The starting design is a 71-residue minibinder that sits against a helix and a neighbouring strand of its target, a DUF4468 domain-containing protein from Flavobacteriales.

Target sequence: MKKLFLILLLGVSQLSLAQNHKIVTLLNKQLQKEMTHFYDDEERKNFIVTEAFRIDENNILHFGYTIKSYDGGKINVYSKIPLNKIINIGRDHNIYFETLDNDVTETQTHYEKNGNILKKKSEQTHLFSTEINKESYPHRFMKQMDKALKKAGYDIECSY

Starting design: SALAEAVARLRRDYPRVDVYADGRYAYVKATDEEGRPVYFRLAFDDDGDLLYLALLPRLADDILAEIERQR

Modelled complex:
Amino acid sequence: MKKLFLILLLGVSQLSLAQNHKIVTLLNKQLQKEMTHFYDDEERKNFIVTEAFRIDENNILHFGYTIKSYDGGKINVYSKIPLNKIINIGRDHNIYFETLDNDVTETQTHYEKNGNILKKKSEQTHLFSTEINKESYPHRFMKQMDKALKKAGYDIECSY
Amino acid sequence: SALAEAVARLRRDYPRVDVYADGRYAYVKATDEEGRPVYFRLAFDDDGDLLYLALLPRLADDILAEIERQR
């Protein structure tokens, strides 16, 4: 009984770790695919990923990027979301992960043209934007993400 | 080294990770379980610590050729 219970706990932990890798690889693959087309999009041509999607030891998903301000500066956005706080995958232009209690930490750093920090603001918010918005088949990527998160043991919904 | 640690971290997520370092950057072709590549560039600060892990839409052809030559 105790040996079987320990084996089940270890097995569940290993499944979660293996499936967390799938979440990361799906996100990076889709974003990289979309980035191949950013060069001819006035809104996205200055989009640079500064921290690719990754999941840390505490099962927190990290993602960071910069966009150019129209005054010649930059805005860096760095977002963190605990995977176990995701309640819904949805889309409003970008595909997002939704939390119930503002569990997303978003830090924005505004840089002047000369590189000096003009403003830095960190806040708790309810949506984690993936910046993915160009899936080519109805909901294919969202279905893949829904499956990957559920298989990793996260109790989520998906709003198509 | 910081490069080796970053590569080890990527190998937790990607079954195949190929690296080309040119002294200022390390360029990575990471291949998923379906055989599809994802590209990264690792930047290091003056102390040799990882500064950032960038996702790239592509690698330059000469970098890709060098990765294949090392195979």

The binder's first helix, the loop after it and its third strand lie along the target helix, while its fourth strand makes a backbone hydrogen bond to target Ala52. All structures and binding changes here are computed, not measured. Each mutant is compared with the parent sequence, the best design so far, and mutations are always in the binder.

## Mutant 1: positions 32 and 55

Changing aspartate 32 to serine and leucine 55 to arginine is predicted to leave the binder far less able to bind. Asp32 only grazes target Lys29, but Leu55 nestles among target Asn28, Leu31, Gln32, Met35 and Val49. The mutant cannot be placed reliably, perhaps because this largely nonpolar pocket suits a long, charged side chain poorly.

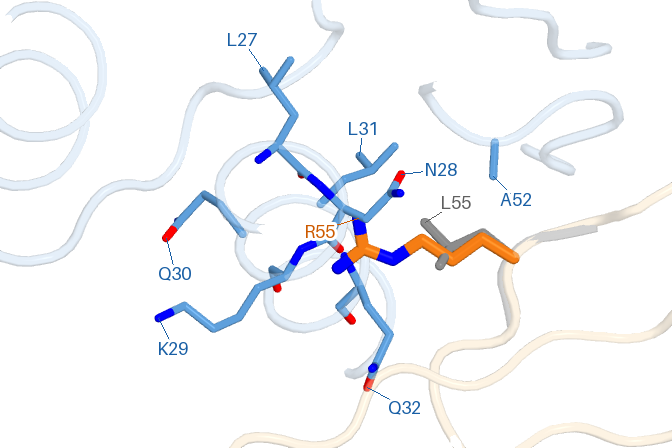
Leucine 55 (gray) to arginine (orange), overlaid on the parent's pose, with target residues including Asn28, Leu31 and Gln32 in blue. Only one of the repeated predictions is pictured each time, with dashes for its possible hydrogen bonds; the description keeps to bonds found in a majority of the models.

## Mutant 2: positions 12 and 40

Arginine 12 to alanine with phenylalanine 40 to tyrosine is expected to weaken the complex. In the parent, Arg12 brushes target His21 and Phe40 rests on target Ala52. With no dependable structure for the mutant, the cause stays open.

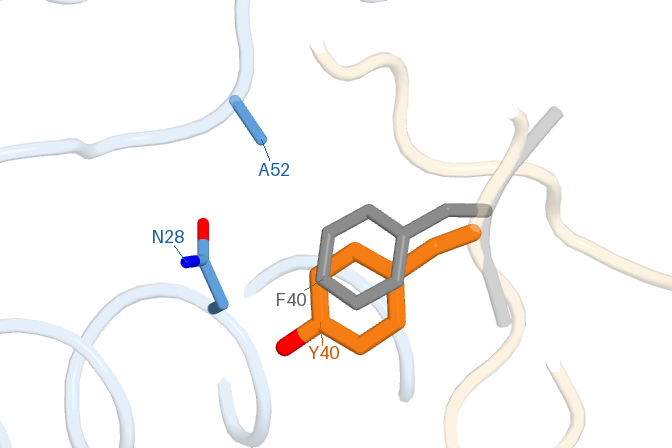
Phenylalanine 40 to tyrosine, beside target Asn28 and Ala52.

## Mutant 3: position 36

With arginine 36 to aspartate, the binder is predicted to bind far more avidly than the parent sequence. Arg36 holds a positive charge against target Lys29, which is also positive. Asp36 keeps the contact and forms a salt bridge, so the gain probably comes from turning repulsion into attraction. Binder Phe40 also gains contact with target Asn28. This mutant becomes the parent sequence.

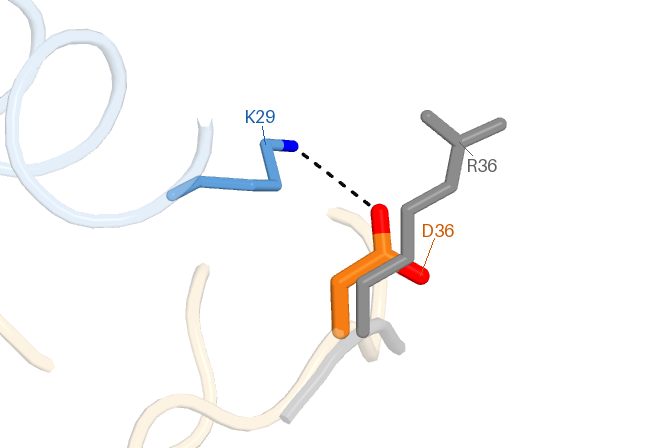
Arginine 36 to aspartate, beside target Lys29.

## Mutant 4: positions 52 and 54

Tyrosine 52 to methionine plus alanine 54 to glycine is modelled as leaving the binder better able to bind. Tyr52 only skims target Thr50 and Glu51, whereas the flexible Met52 settles against Thr50. Position 54 stays marginally in touch with target Val49 and Thr50. Binder Leu53 gains a backbone hydrogen bond to target Thr50, suggesting closer strand pairing, though either mutation could be responsible. Both are carried forward.

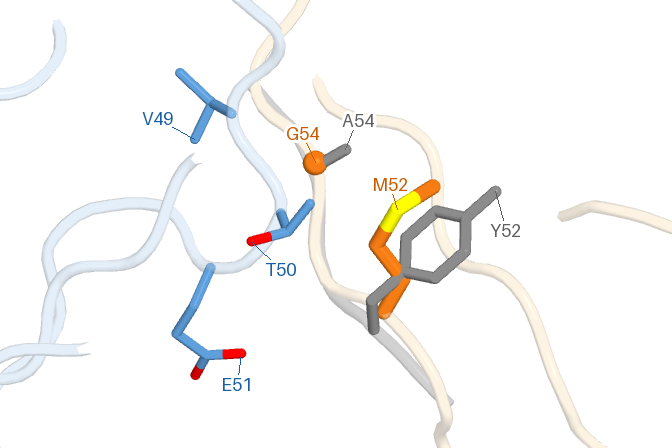
Tyrosine 52 to methionine and alanine 54 to glycine, with target Val49, Thr50 and Glu51.

## Mutant 5: positions 36 and 57

Aspartate 36 to tryptophan with proline 57 to tyrosine is expected to weaken the complex greatly. Trp36 still leans on target Lys29 but cannot form the salt bridge. Tyr57 keeps proline's contact with target Met35 and loses Thr36. A new backbone hydrogen bond from binder Leu56 to target Gln32 apparently cannot compensate.

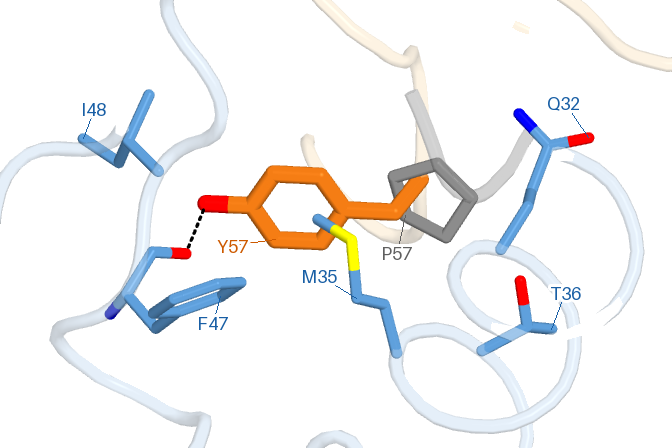
Proline 57 to tyrosine, near target Gln32, Met35 and Thr36.

## Mutant 6: positions 33 and 55

With glutamate 33 to glutamine and leucine 55 to tryptophan, the binder is predicted to bind far less avidly than the parent sequence. Glu33 hydrogen-bonds to target His21 in the parent, and Leu55 fills its pocket. Tryptophan may be too bulky there, but no trustworthy arrangement emerges to confirm this.

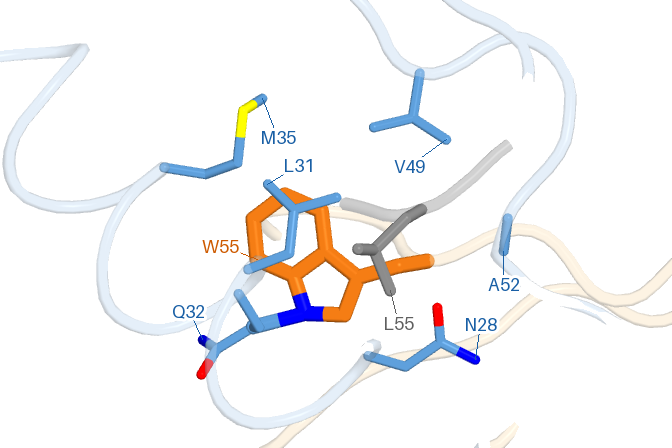
Leucine 55 to tryptophan, among target Leu31, Met35 and Val49.

## Mutant 7: positions 14 and 55

Tyrosine 14 to isoleucine plus leucine 55 to phenylalanine is computed to leave the binder much less able to bind. Tyr14 lies against target Thr25 and hydrogen-bonds to Asn28, a bond isoleucine's side chain cannot make. Phenylalanine is nonpolar like leucine, but its rigid ring may fit the pocket badly. Both ideas are tentative, since the mutant's placement is uncertain.

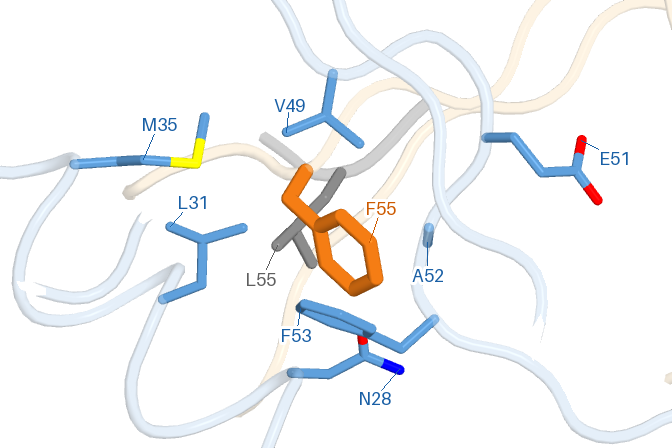
Leucine 55 to phenylalanine, overlaid on the parent's pose near target Leu31, Met35 and Val49.

## Mutant 8: positions 40 and 55

Phenylalanine 40 to tyrosine with leucine 55 to isoleucine is expected to weaken the complex. Tyr40 stays on target Ala52 and now hydrogen-bonds to Asn28, while binder Tyr14 loses its own bond there, hinting at competition. Ile55, branched nearer the backbone, gives up target Leu31 and reaches Ala52. Binder Asp32 and Tyr39 also lose their packing against target Thr25 and Gln32, respectively.

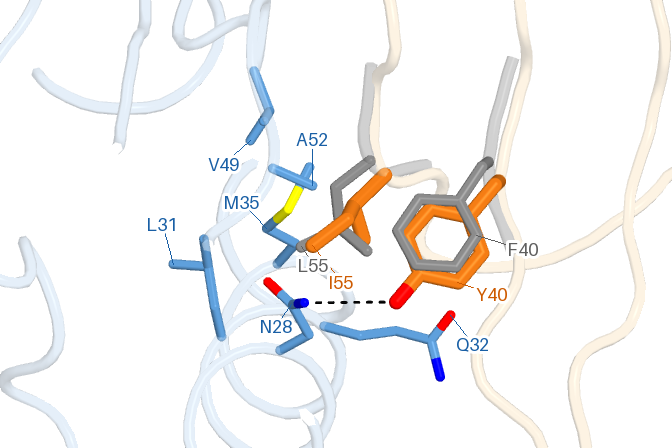
Leucine 55 to isoleucine and phenylalanine 40 to tyrosine, with target Asn28, Leu31 and Ala52.

## Mutant 9: positions 36 and 53

With aspartate 36 to arginine and leucine 53 to isoleucine, the binder is predicted to bind less avidly than the parent sequence. Arg36 hardly reaches target Lys29, and the salt bridges to that lysine from binder positions 36 and 32 both disappear. Ile53 keeps the backbone bond to target Ala52 but not to Thr50. This pair alone cannot separate the effects.

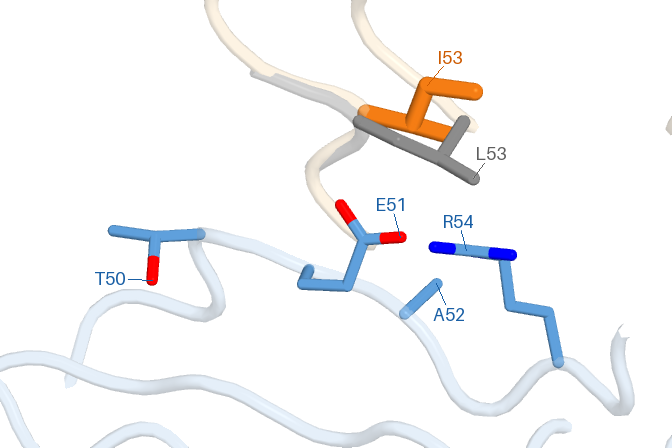
Leucine 53 to isoleucine, with target Thr50, Glu51, Ala52 and Arg54.

## Mutant 10: positions 13 and 14

Aspartate 13 to leucine plus tyrosine 14 to phenylalanine is modelled as leaving the binder far less able to bind. Leu13 retains target His21 but loses Val24. Phe14 still meets target Thr25 but lacks the hydroxyl that bonds to Asn28. Binder Asp32, Glu33 and Leu53 also lose interactions with target Thr25, His21 and Thr50, respectively, suggesting a wider loosening.

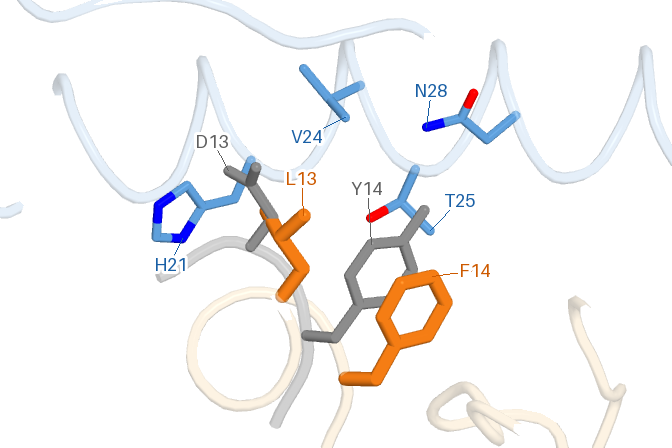
Aspartate 13 to leucine and tyrosine 14 to phenylalanine, with target His21, Val24, Thr25 and Asn28.

## Mutant 11: positions 13 and 40

Aspartate 13 to serine with phenylalanine 40 to tyrosine is expected to weaken the complex sharply. Ser13 gains a hydrogen bond to target His21 but leaves Val24, and binder Asp32 loses its packing on target Thr25. As in mutant 8, Tyr40 bonds to target Asn28 while binder Tyr14 lets go, so the added hydroxyl may merely displace an existing bond.

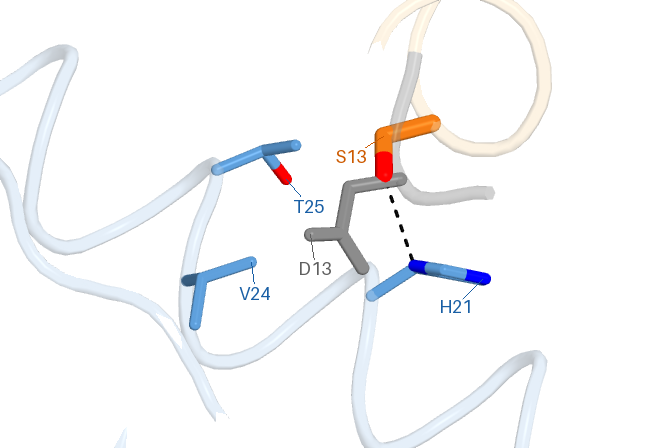
Aspartate 13 to serine, beside target His21, Val24 and Thr25.

## Mutant 12: position 53

With leucine 53 to isoleucine alone, the binder is predicted to bind about as avidly as the parent sequence. The backbone bond to target Thr50 again goes while that to Ala52 stays, at little apparent cost. This points to Arg36 as the liability in mutant 9. The parent keeps Leu53.

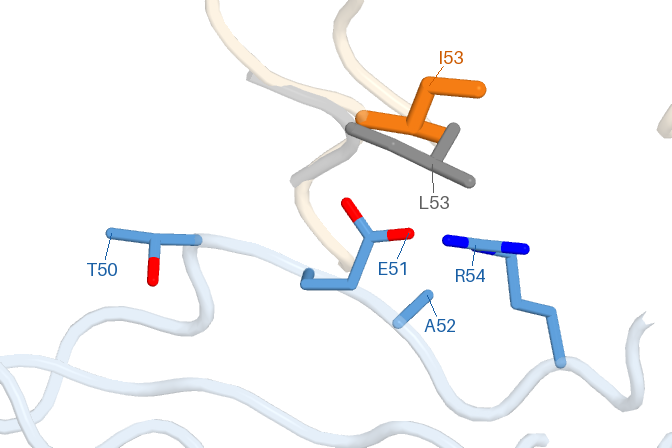
Leucine 53 to isoleucine, alongside target Thr50, Glu51, Ala52 and Arg54.

## Mutant 13: positions 13 and 55

Aspartate 13 to threonine plus leucine 55 to lysine is computed to leave the binder far less able to bind. The mutations alter both the contact with target His21 and Val24 and the pocket's occupant. Burying lysine's charge would probably be costly, although the mutant's binding geometry is unresolved.

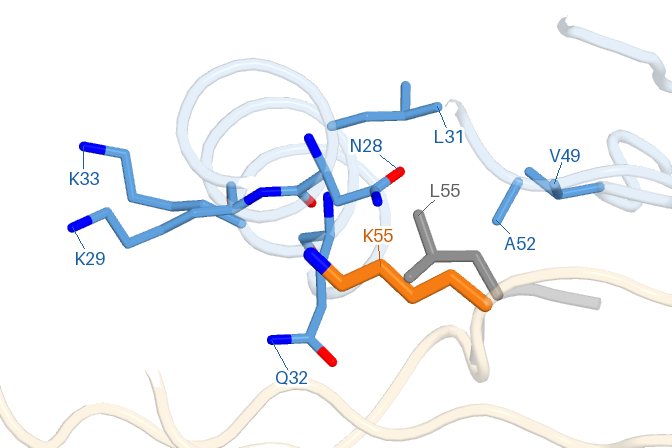
Leucine 55 to lysine, overlaid on the parent's pose near target Leu31, Gln32 and Val49.

## Mutant 14: positions 52 and 56

Methionine 52 to threonine with leucine 56 to valine is expected to strengthen the complex. Thr52 rests on target Thr50 as methionine does, and Val56 adds a faint touch on target Met35 to the existing one on Gln32. These contacts do not explain the gain. Both new residues are beta-branched and might steady an extended backbone. Both join the parent sequence.

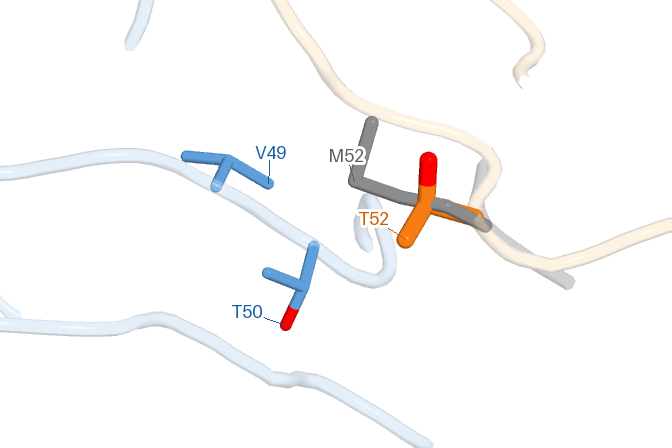
Methionine 52 to threonine, beside target Val49 and Thr50.

## Mutant 15: position 9

With arginine 9 to methionine, the binder is predicted to bind about as avidly as the parent sequence. Arg9 forms a salt bridge with target Glu51 but also lies against the positive target Arg54. Met9 keeps the Arg54 contact while shedding both attraction and repulsion, which may roughly cancel. The parent retains Arg9.

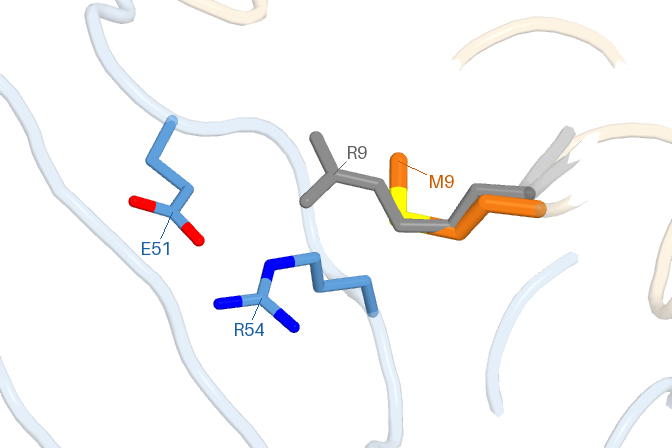
Arginine 9 to methionine, with target Glu51 and Arg54.

## Mutant 16: positions 38 and 39

Valine 38 to isoleucine plus tyrosine 39 to valine is modelled as leaving the binder much less able to bind. Ile38 keeps target Lys29 but trades Gln32 for Thr25 and Asn28, while Val39 preserves the backbone bond and packing with target Gln32. Binder Asp13 loses target Val24, and binder Tyr14 exchanges packing on target Thr25 for a hydrogen bond. Both gain interactions with target His21. The larger Ile38 may be displacing its neighbours, but the contacts do not clearly explain so large a loss.

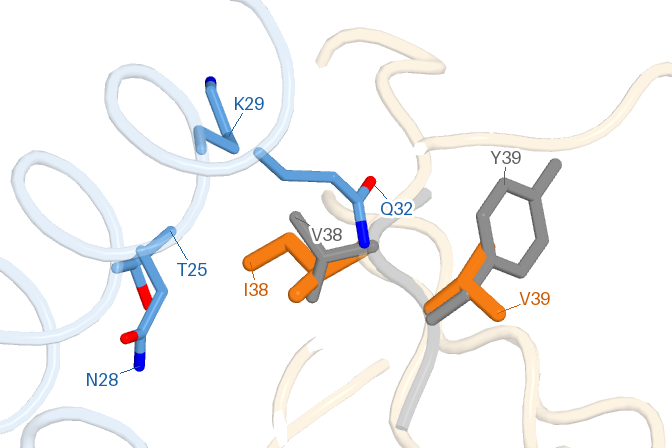
Valine 38 to isoleucine and tyrosine 39 to valine, with target Thr25, Asn28, Lys29 and Gln32.

## Mutant 17: positions 53 and 55

Leucine 53 to proline with leucine 55 to valine is expected to weaken the complex severely. Leu53 pairs its backbone with target Thr50 and Ala52, and proline has no amide hydrogen to donate. Valine may also be too short for the pocket. No reliable structure is available to test either idea.

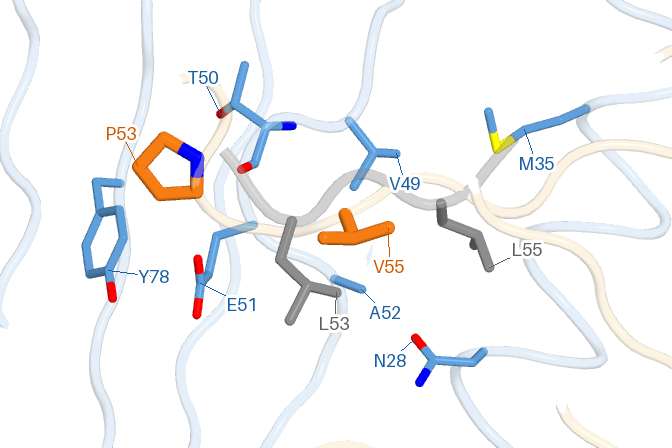
Leucine 55 to valine and leucine 53 to proline, overlaid on the parent's pose near target Met35, Val49, Thr50 and Ala52.

## Mutant 18: positions 53 and 55

With leucine 53 to arginine and leucine 55 to tyrosine, the binder is predicted to bind far less avidly than the parent sequence. How it would sit is unclear. Tyrosine could crowd the pocket, and arginine on the paired strand could bring positive charge near target Arg54.

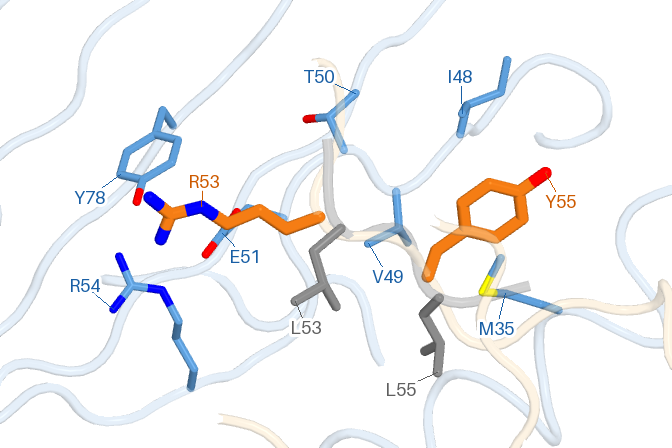
Leucine 55 to tyrosine and leucine 53 to arginine, overlaid on the parent's pose near target Met35, Val49 and Arg54.

## What this target wants

The best design overall is mutant 14: SALAEAVARLRRDYPRVDVYADGRYAYVKATDEEGDPVYFRLAFDDDGDLLTLGLVPRLADDILAEIERQR

It differs from the start at Asp36, Thr52, Gly54 and Val56, and is predicted to bind far better, with a confidently modelled interface.

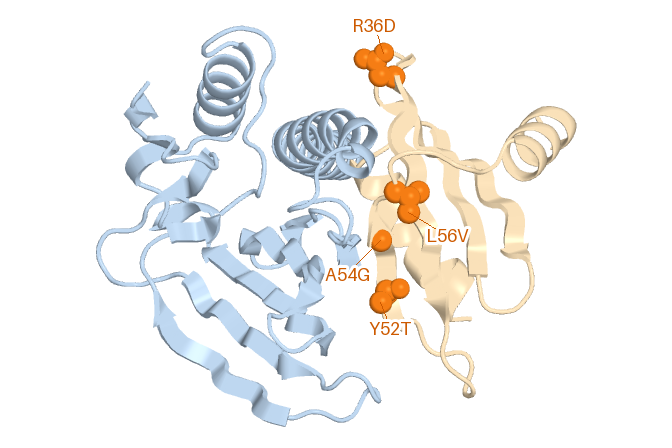
The final complex, with the target pale blue, the binder pale orange and side chains that differ from the start as orange spheres.

The predictions favor negative charge facing the lysines of the target helix. Binder Asp36 is the clearest case, joining Asp32 at target Lys29, while binder Glu34 pairs with target Lys22. They also favor a medium-sized nonpolar side chain, leucine, at binder position 55, in the pocket lined by target Leu31, Met35 and Val49. Every replacement fares worse, isoleucine least so, though each comes with a second mutation.

Along the target strand, the predictions favor backbone pairing from binder position 53 to target Ala52, with leucine or isoleucine, flanked by the small Thr52 and Gly54. Along the target helix, they favor keeping binder Asp13, Val38 and Tyr39, and the Tyr14 hydrogen bond to target Asn28, although these preferences also rest on paired mutations. In the binder, they argue against positive charge at 36, an added hydroxyl at 40, proline at 53, and charged, aromatic or undersized side chains at 55.